The binding site on sporulation protein SsgA poses a mixed chemical problem. Its β-strands offer nonpolar side chains and backbone hydrogen-bonding groups, while the surrounding loops carry glycines and charged, mostly acidic, residues. A binder has to fit the first kind of surface while accommodating the second.

Target sequence: MHALTTPITMRLITGERHTRDLDVAWSYRPDDPCVISLDFRGSGSDAVWELSRDLLAAGVRTPAGEGDVHVSPFDGTRTLIALGGVEGVALLAVRTEELDRFLAATDELVPAGSEHSRIDWDHDLARLLAG

Starting design, a 73-residue minibinder: MRIYKKFNILSRKELLKSIKDLFEEAYDDMGKETFISVPQFLANLLGVDPSDVEFDDKDDVIEFFKKLLEEAQ

Backbone model:
Amino acid sequence: MHALTTPITMRLITGERHTRDLDVAWSYRPDDPCVISLDFRGSGSDAVWELSRDLLAAGVRTPAGEGDVHVSPFDGTRTLIALGGVEGVALLAVRTEELDRFLAATDELVPAGSEHSRIDWDHDLARLLAG
Amino acid sequence: MRIYKKFNILSRKELLKSIKDLFEEAYDDMGKETFISVPQFLANLLGVDPSDVEFDDKDDVIEFFKKLLEEAQ
Repeated sequence: MHALTTPITMRLITGERHTRDLDVAWSYRPDDPCVISLDFRGSGSDAVWELSRDLLAAGVRTPAGEGDVHVSPFDGTRTLIALGGVEGVALLAVRTEELDRFLAATDELVPAGSEHSRIDWDHDLARLLAG
Repeated sequence: MRIYKKFNILSRKELLKSIKDLFEEAYDDMGKETFISVPQFLANLLGVDPSDVEFDDKDDVIEFFKKLLEEAQ
């Protein structure tokens, strides 16, 4: 029922040997259980990215990509996330421990693999019954 | 609302240089499963095919980056 929102520091790679730390709000809502939101608005951008929870979970273990989002383990302690666009890619690093902790918290709310059994059926049925 | 906004984005060449630099900084700390992931990440991200090179060690990955940078000229 309750949304999960937590700040996680991510490192934006801005060039060779140049980085900038961003405080990013990571959010998960049980009523939208397949999606994790990354809100960069506190870091001087208007960007909010919606990422597949399954993609993030897979990408922590082995490189995975879907559309404009690519996720890969890097060095045992960091996970890379590339957010693409027509003109190029934003490359971010996050501590794998922080990402795993967030994913575990989302799994406590809606276990992985059970998302479809929860999504809209109760809501749609309640709307039909309430009239 | 729109997800494509002003942040520092990397061109293809800048991305290759930045990942190579990160790989070199982490060189001593990488295990085999980690360093073979990097070419797969690049292949997925950039549409680059790493299949012509077997990555037996970390230096093979560094040579792969050098080849890609030469081709990106």

The binder meets the target through an N-terminal loop and two helices. Nothing here is measured: every structure and every effect on binding comes from a computer prediction. Substitutions always refer to the binder, and each mutant is built on and compared with the current lead, the best design up to that point.

## Mutant 1: Leu10Ile

Leu10Ile causes a large decrease in predicted affinity. In the binder's N-terminal loop, Leu10 rests against target Thr14 and Leu91 and pairs its backbone with target Val89. Isoleucine is just as nonpolar but branches closer to the backbone. The mutant has no reliable modelled pose, so contacts cannot explain why so small a change matters. The starting design remains the current lead.

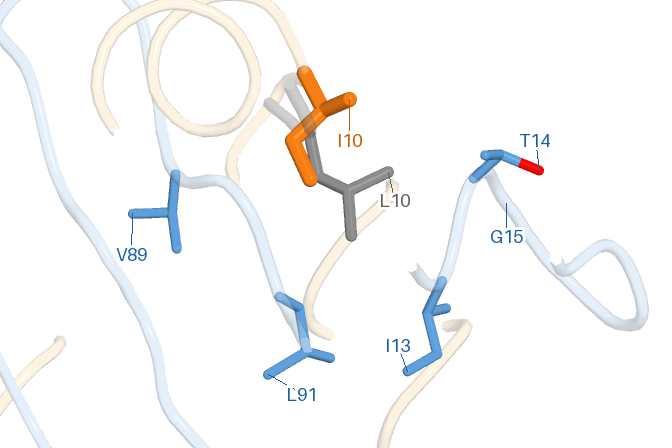
Leu10Ile laid onto the starting pose near target Thr14, Val89 and Leu91, with the old side chain gray, the new one orange and target residues blue. Dashes in these pictures mark polar contacts in a single prediction; the text follows the consensus of the predictions, so the two can differ.

## Mutant 2: Tyr4Arg, Ile19Ala, Phe41Leu

With Tyr4Arg, Ile19Ala and Phe41Leu together, predicted affinity decreases sharply. In the lead, Tyr4 has no consistent contact, Ile19 in helix 1 touches target Leu91, and Phe41 in helix 2 covers target Pro63, His70, Val71, Ser72, Leu80, Ala82 and Leu91. The mutant's placement is uncertain. Shrinking two nonpolar side chains plausibly weakens packing, but no single substitution can be blamed.

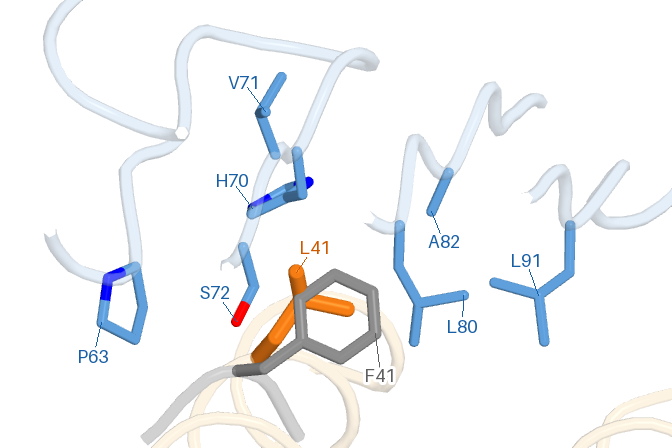
Phe41Leu among target Pro63, His70, Leu80 and Leu91.

## Mutant 3: Ile3Lys, Tyr4Trp, Leu45Met

Predicted affinity decreases when Ile3Lys, Tyr4Trp and Leu45Met are combined. The lead's Ile3 makes a backbone hydrogen bond to target Trp49, and Leu45 in helix 2 lies against target His70 and Ala82. The mutant adds charge and bulk to the loop and flexibility at position 45. With no dependable pose, these effects cannot be separated, and the set is dropped.

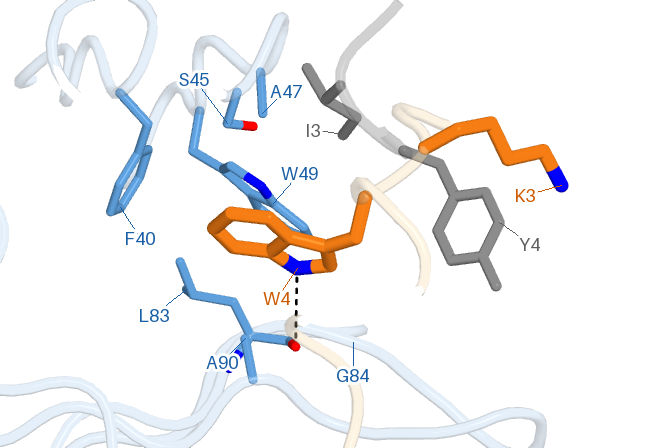
Tyr4Trp and Ile3Lys near target Phe40, Ala47 and Trp49.

## Mutant 4: Phe41Met

Phe41Met on its own decreases predicted affinity steeply. The binder can no longer be placed with confidence. Methionine is also large and nonpolar, so hydrophobicity alone seems insufficient. The broad patch running from target Pro63 and His70 to Leu91 probably suits a flat, rigid ring better than a flexible chain.

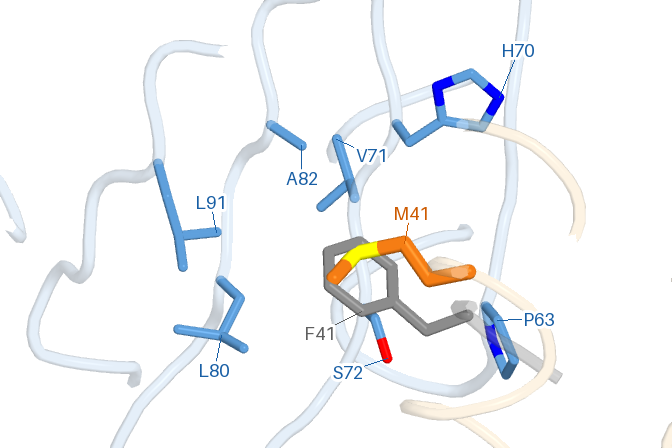
Phe41Met beside target Pro63, His70, Leu80 and Leu91.

## Mutant 5: Leu45Ala

A large decrease in predicted affinity follows Leu45Ala. A methyl group is unlikely to reach target His70 and Ala82 as leucine does, and it would give less cover to the binder's own Phe41, one helical turn away. This is an inference, since the mutant yields no trustworthy pose.

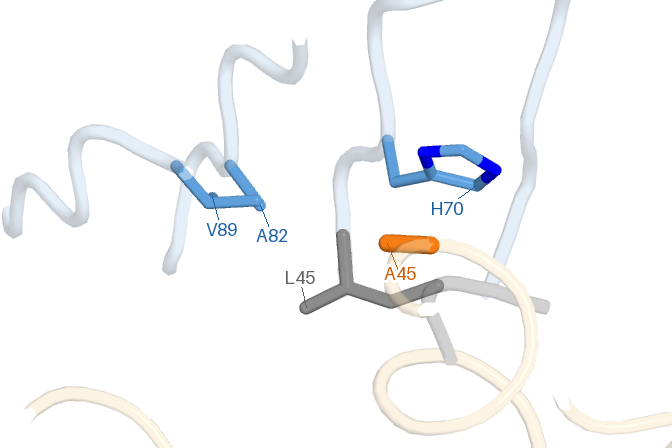
Leu45Ala near target His70, Ala82 and Val89.

## Mutant 6: Asp21Ala

Asp21Ala increases predicted affinity. In helix 1, Asp21 forms a salt bridge with target Arg17 and a hydrogen bond to its backbone, but also sits close to the like charge of target Glu16. Ala21 simply rests against Arg17. Binder Glu24 takes over the salt bridge, and binder Ser18 gains a hydrogen bond to the backbone of target Glu16.

The likely lesson is that a salt bridge can be worth giving up when it brings repulsion with it and a neighbour can replace it. This mutant becomes the current lead.

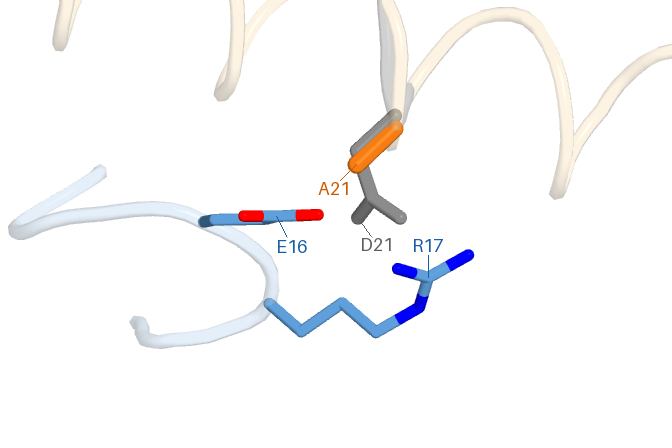
Asp21Ala facing target Glu16 and Arg17.

## Mutant 7: Leu45Asn

Predicted affinity decreases greatly with Leu45Asn. Asparagine branches like leucine but brings a polar amide to target His70 and Ala82, and burying an amide without hydrogen-bond partners is costly. That may be the cause, though no clear pose emerges to confirm it.

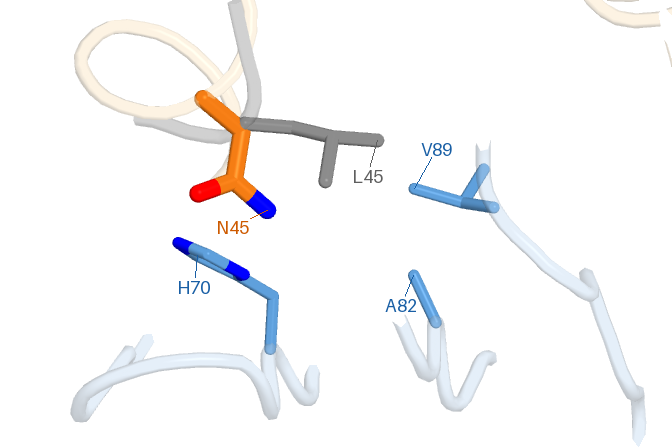
Leu45Asn laid onto the lead's pose near target His70, Ala82 and Val89.

## Mutant 8: Leu45Gln

Leu45Gln also produces a large decrease in predicted affinity. The longer amide side chain leaves the binding mode unresolved too. Together with the alanine and asparagine results, this suggests that the surface at target His70 and Ala82 needs both bulk and nonpolar character. Leu45 stays.

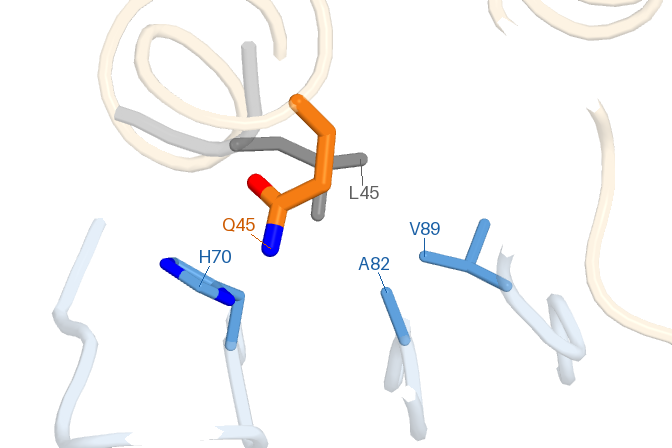
Leu45Gln laid onto the lead's pose near target His70, Ala82 and Val89.

## Mutant 9: Leu15Pro

With Leu15Pro, predicted affinity decreases heavily. Leu15 lies early in helix 1 and touches target Leu91. Proline has less reach and lacks the backbone NH used in helical hydrogen bonding. Lost packing or a distorted helix could be responsible, and without a reliable pose the two cannot be told apart.

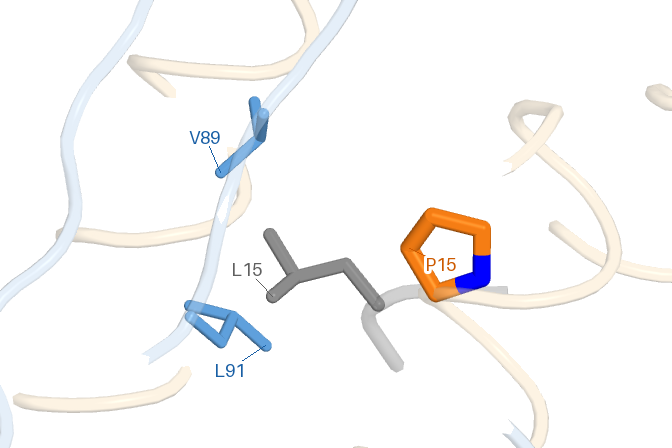
Leu15Pro near target Val89 and Leu91.

## Mutant 10: Thr34Gln

Predicted affinity increases with Thr34Gln. In helix 2, Thr34 touches target Phe74 and Asp75, whereas Gln34 lies along Asp75 and Gly76 of the same loop. Further along the helix, binder Asn44 gains a backbone hydrogen bond to target His70. A longer, neutral polar side chain may suit this acidic rim, and glutamine generally favors helices more than threonine does. The current lead now carries Asp21Ala and Thr34Gln.

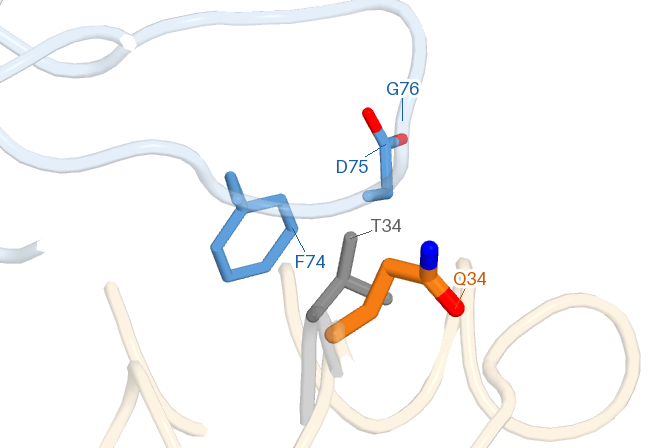
Thr34Gln beside target Phe74, Asp75 and Gly76.

## Mutant 11: Phe7Met, Leu22Glu, Phe41Val

Combining Phe7Met, Leu22Glu and Phe41Val decreases predicted affinity by a wide margin. In the loop, Met7 keeps Phe7's contacts with target Phe40 and Ala90 but loses Ala47. In helix 1, Glu22 still touches target Ile13 and Phe74, placing a charge beside nonpolar groups, and adds a salt bridge to target Arg78. Val41 retains only target Ser72 from the ring's broad footprint.

Binder Ser37 also loses target Pro63, while Asn44 gains a hydrogen bond to the backbone of target Ala64. Given Phe41Met, the missing ring is a likely contributor, but its share is not isolated. None of these substitutions is kept.

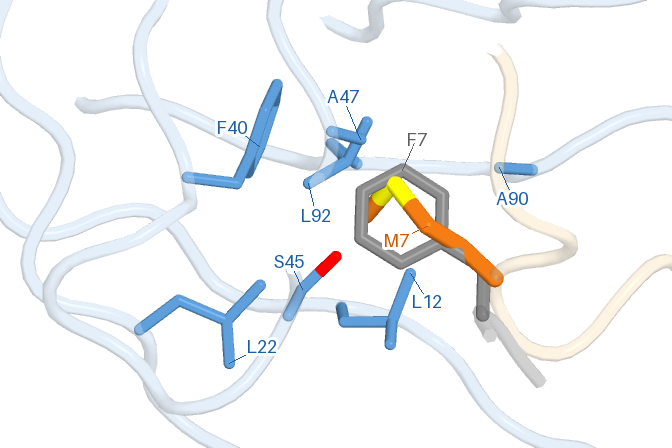
Phe7Met near target Phe40, Ala47 and Ala90.

## Mutant 12: Ile3Gly, Tyr4Phe, Asn8Glu

Together, Ile3Gly, Tyr4Phe and Asn8Glu increase predicted affinity. In the lead, Ile3 only grazes target Trp49, whereas Gly3 forms backbone-to-backbone hydrogen bonds with target Asp46 and Ala47. Tyr4 by now touches Trp49, but Phe4 nestles among target Phe40, Ala47, Trp49, Leu83 and Ala90. Glu8 trades Asn8's packing and hydrogen bond at target Thr14 for contact with target Leu12.

The rest of the loop adjusts. Binder Met1 reaches target Gly84, Arg2 makes a backbone hydrogen bond to target Trp49, and Lys5 bonds to the backbone of target Gly44. Binder Phe7 leaves target Ala90, and Ala21 leaves target Arg17. Glycine's flexibility and the loss of tyrosine's hydroxyl may let the ring settle into a nonpolar pocket, though no substitution can be credited alone. All three enter the current lead.

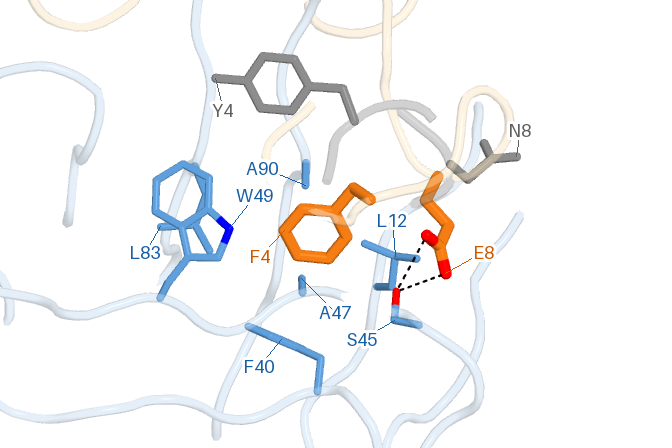
Tyr4Phe and Asn8Glu with target Leu12, Phe40, Trp49, Leu83 and Ala90.

## Mutant 13: Gln40Glu

Gln40Glu leaves predicted affinity essentially unchanged. Both side chains lie against target Pro63 from helix 2. They are similar in shape, and the contact appears indifferent to the added charge. The lead keeps Gln40.

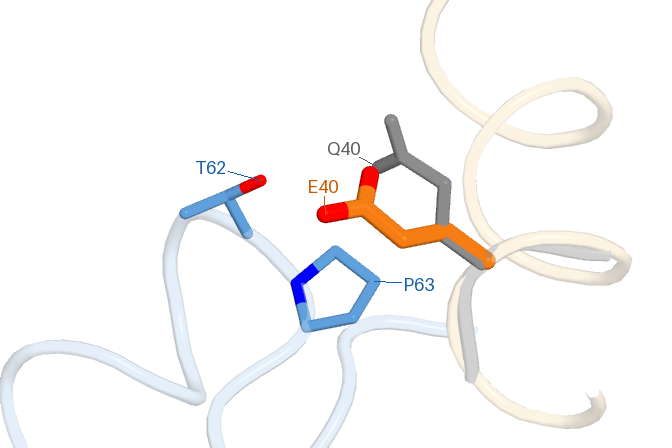
Gln40Glu next to target Thr62 and Pro63.

## Mutant 14: Asn44Gln

Predicted affinity holds about steady with Asn44Gln. Gln44 preserves the backbone hydrogen bond to target His70, touches target Pro63 and Ala64, and bonds to the backbones of target Pro63 and Gly65. Binder Met1 gains target Leu83 and Glu87, while Phe41 loses target Val71. The extra hydrogen bonds may merely replace ones to water. Asn44 is retained.

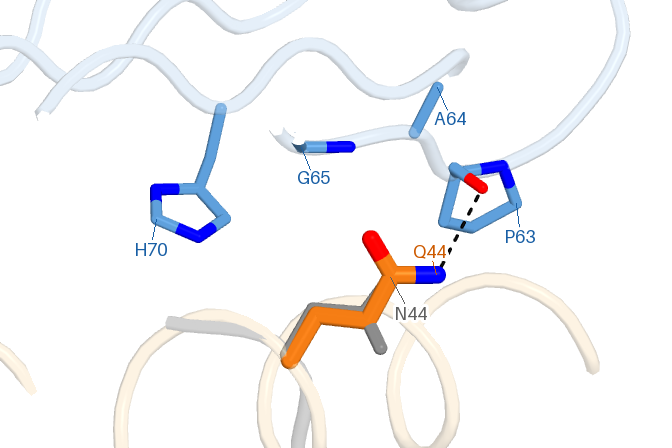
Asn44Gln near target Pro63, Ala64, Gly65 and His70.

## Mutant 15: Leu10Ser

Leu10Ser decreases predicted affinity. Serine keeps the backbone pairing with target Val89 but gives up leucine's packing on target Thr14 and Leu91. Binder Ser18 loses its hydrogen bond to target Glu16, which Ala21 now touches, and Phe41 loses target Val71. The Val89 pairing alone seems insufficient to preserve the lead's fit.

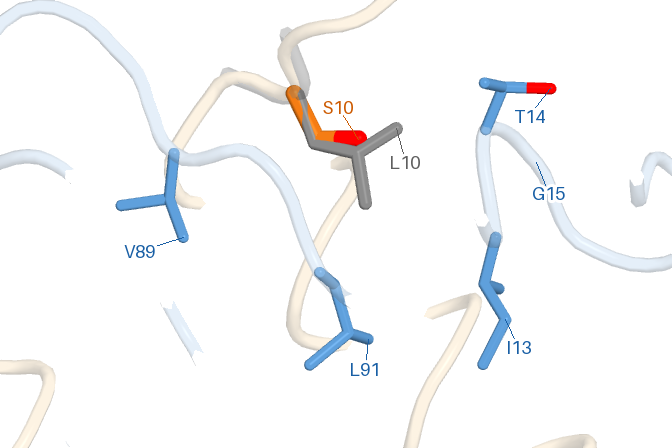
Leu10Ser near target Thr14, Val89 and Leu91.

## Mutant 16: Leu10Thr

Leu10Thr makes little difference to predicted affinity. Thr10 loses leucine's packing and the Val89 pairing, and only brushes target Glu87 and Gly88. The loop rearranges: binder Phe7 gains target Leu12 and Leu22, and Lys6 bonds to the backbone of target Gly44, while Arg2 releases target Trp49 and Gly3 releases target Asp46.

The new contacts may compensate for the losses. The result also cautions against blaming Leu10Ile on branching alone, as threonine branches the same way, although the two are tested in different leads. Leu10 stays.

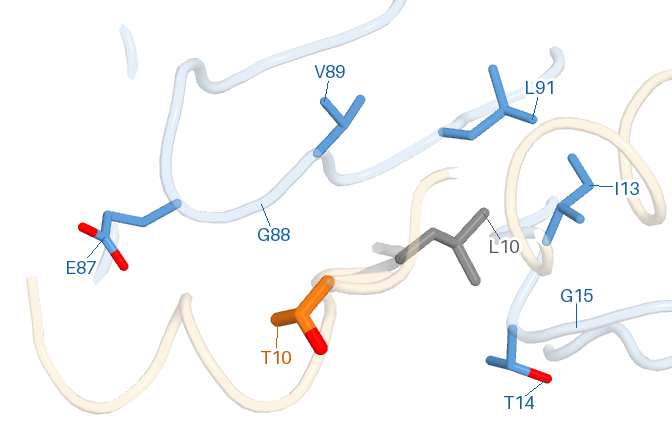
Leu10Thr with target Thr14, Glu87, Gly88, Val89 and Leu91.

## Mutant 17: Ile9Leu

With Ile9Leu, predicted affinity stays about the same. Leucine keeps this loop position's contacts with target Gly88 and Val89 and adds Ala90, while binder Met1 loses target Gly84 and Phe41 loses target Val71. Either isomer appears to serve, and the lead keeps Ile9.

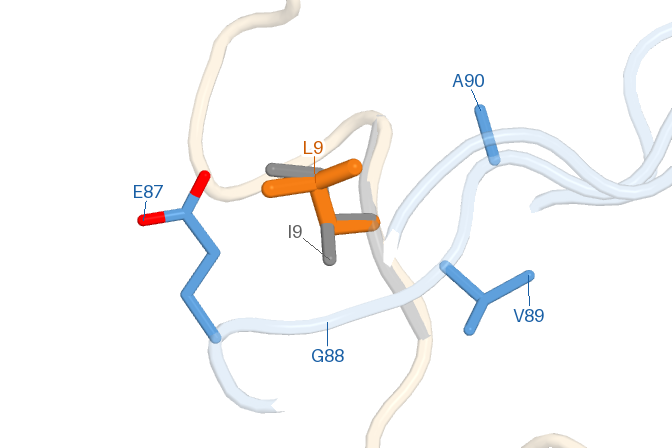
Ile9Leu beside target Gly88, Val89 and Ala90.

## Mutant 18: Leu10Phe

Predicted affinity decreases with Leu10Phe. The ring lies on target Ile13, Thr14 and Gly15, without leucine's Leu91 contact or Val89 pairing. Binder Phe7 gains target Leu12, but Gly3 loses its bonds to target Asp46 and Ala47, and Lys5 its bond to target Gly44. Position 10 seems to influence how the whole loop sits, though the contacts do not fully explain why threonine is tolerated and phenylalanine is not. The lead is unchanged.

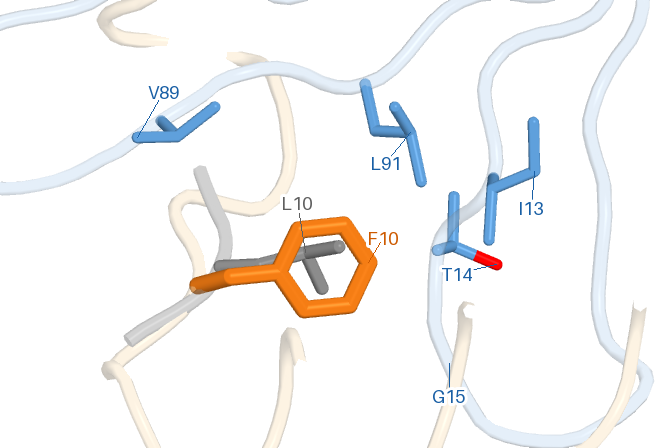
Leu10Phe near target Ile13, Thr14, Gly15 and Leu91.

## What the target wants

The best design overall is mutant 12, which carries Ile3Gly, Tyr4Phe, Asn8Glu, Asp21Ala and Thr34Gln. Its predicted affinity is far higher than the starting design's, and its interface is modelled with confidence.

Final sequence: MRGFKKFEILSRKELLKSIKALFEEAYDDMGKEQFISVPQFLANLLGVDPSDVEFDDKDDVIEFFKKLLEEAQ

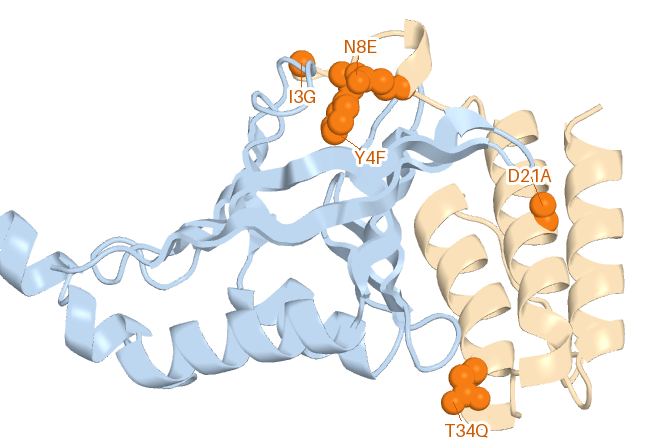
The whole final complex, with the target pale blue, the binder pale orange and side chains that differ from the start as orange spheres.

The predictions favor a nonpolar centre on binder helix 2: an aromatic ring at position 41 across target Pro63, His70, Leu80 and Leu91, and leucine at 45 against His70 and Ala82. Binder Leu15 and Ile19 add cover on target Leu91, and Leu22 and Val38 on target Phe74, although of these only Leu15 is tested alone.

In the binder's N-terminal loop, they favor Gly3, Phe4 and Glu8 as a set, with the backbone bonded to target Asp46 and Ala47 and the ring beside target Phe40 and Trp49. Position 10 does best with leucine or threonine, and position 9 accepts isoleucine or leucine. At the rim, they favor neutral residues near target acids: alanine at 21 by Glu16 and glutamine at 34 by Asp75. Binder positions 40 and 44 tolerate the conservative changes tried.

The predictions disfavor losing the ring at 41, a small or polar residue at 45, proline at 15, isoleucine, serine or phenylalanine at 10, and an acid at 21 facing target Glu16.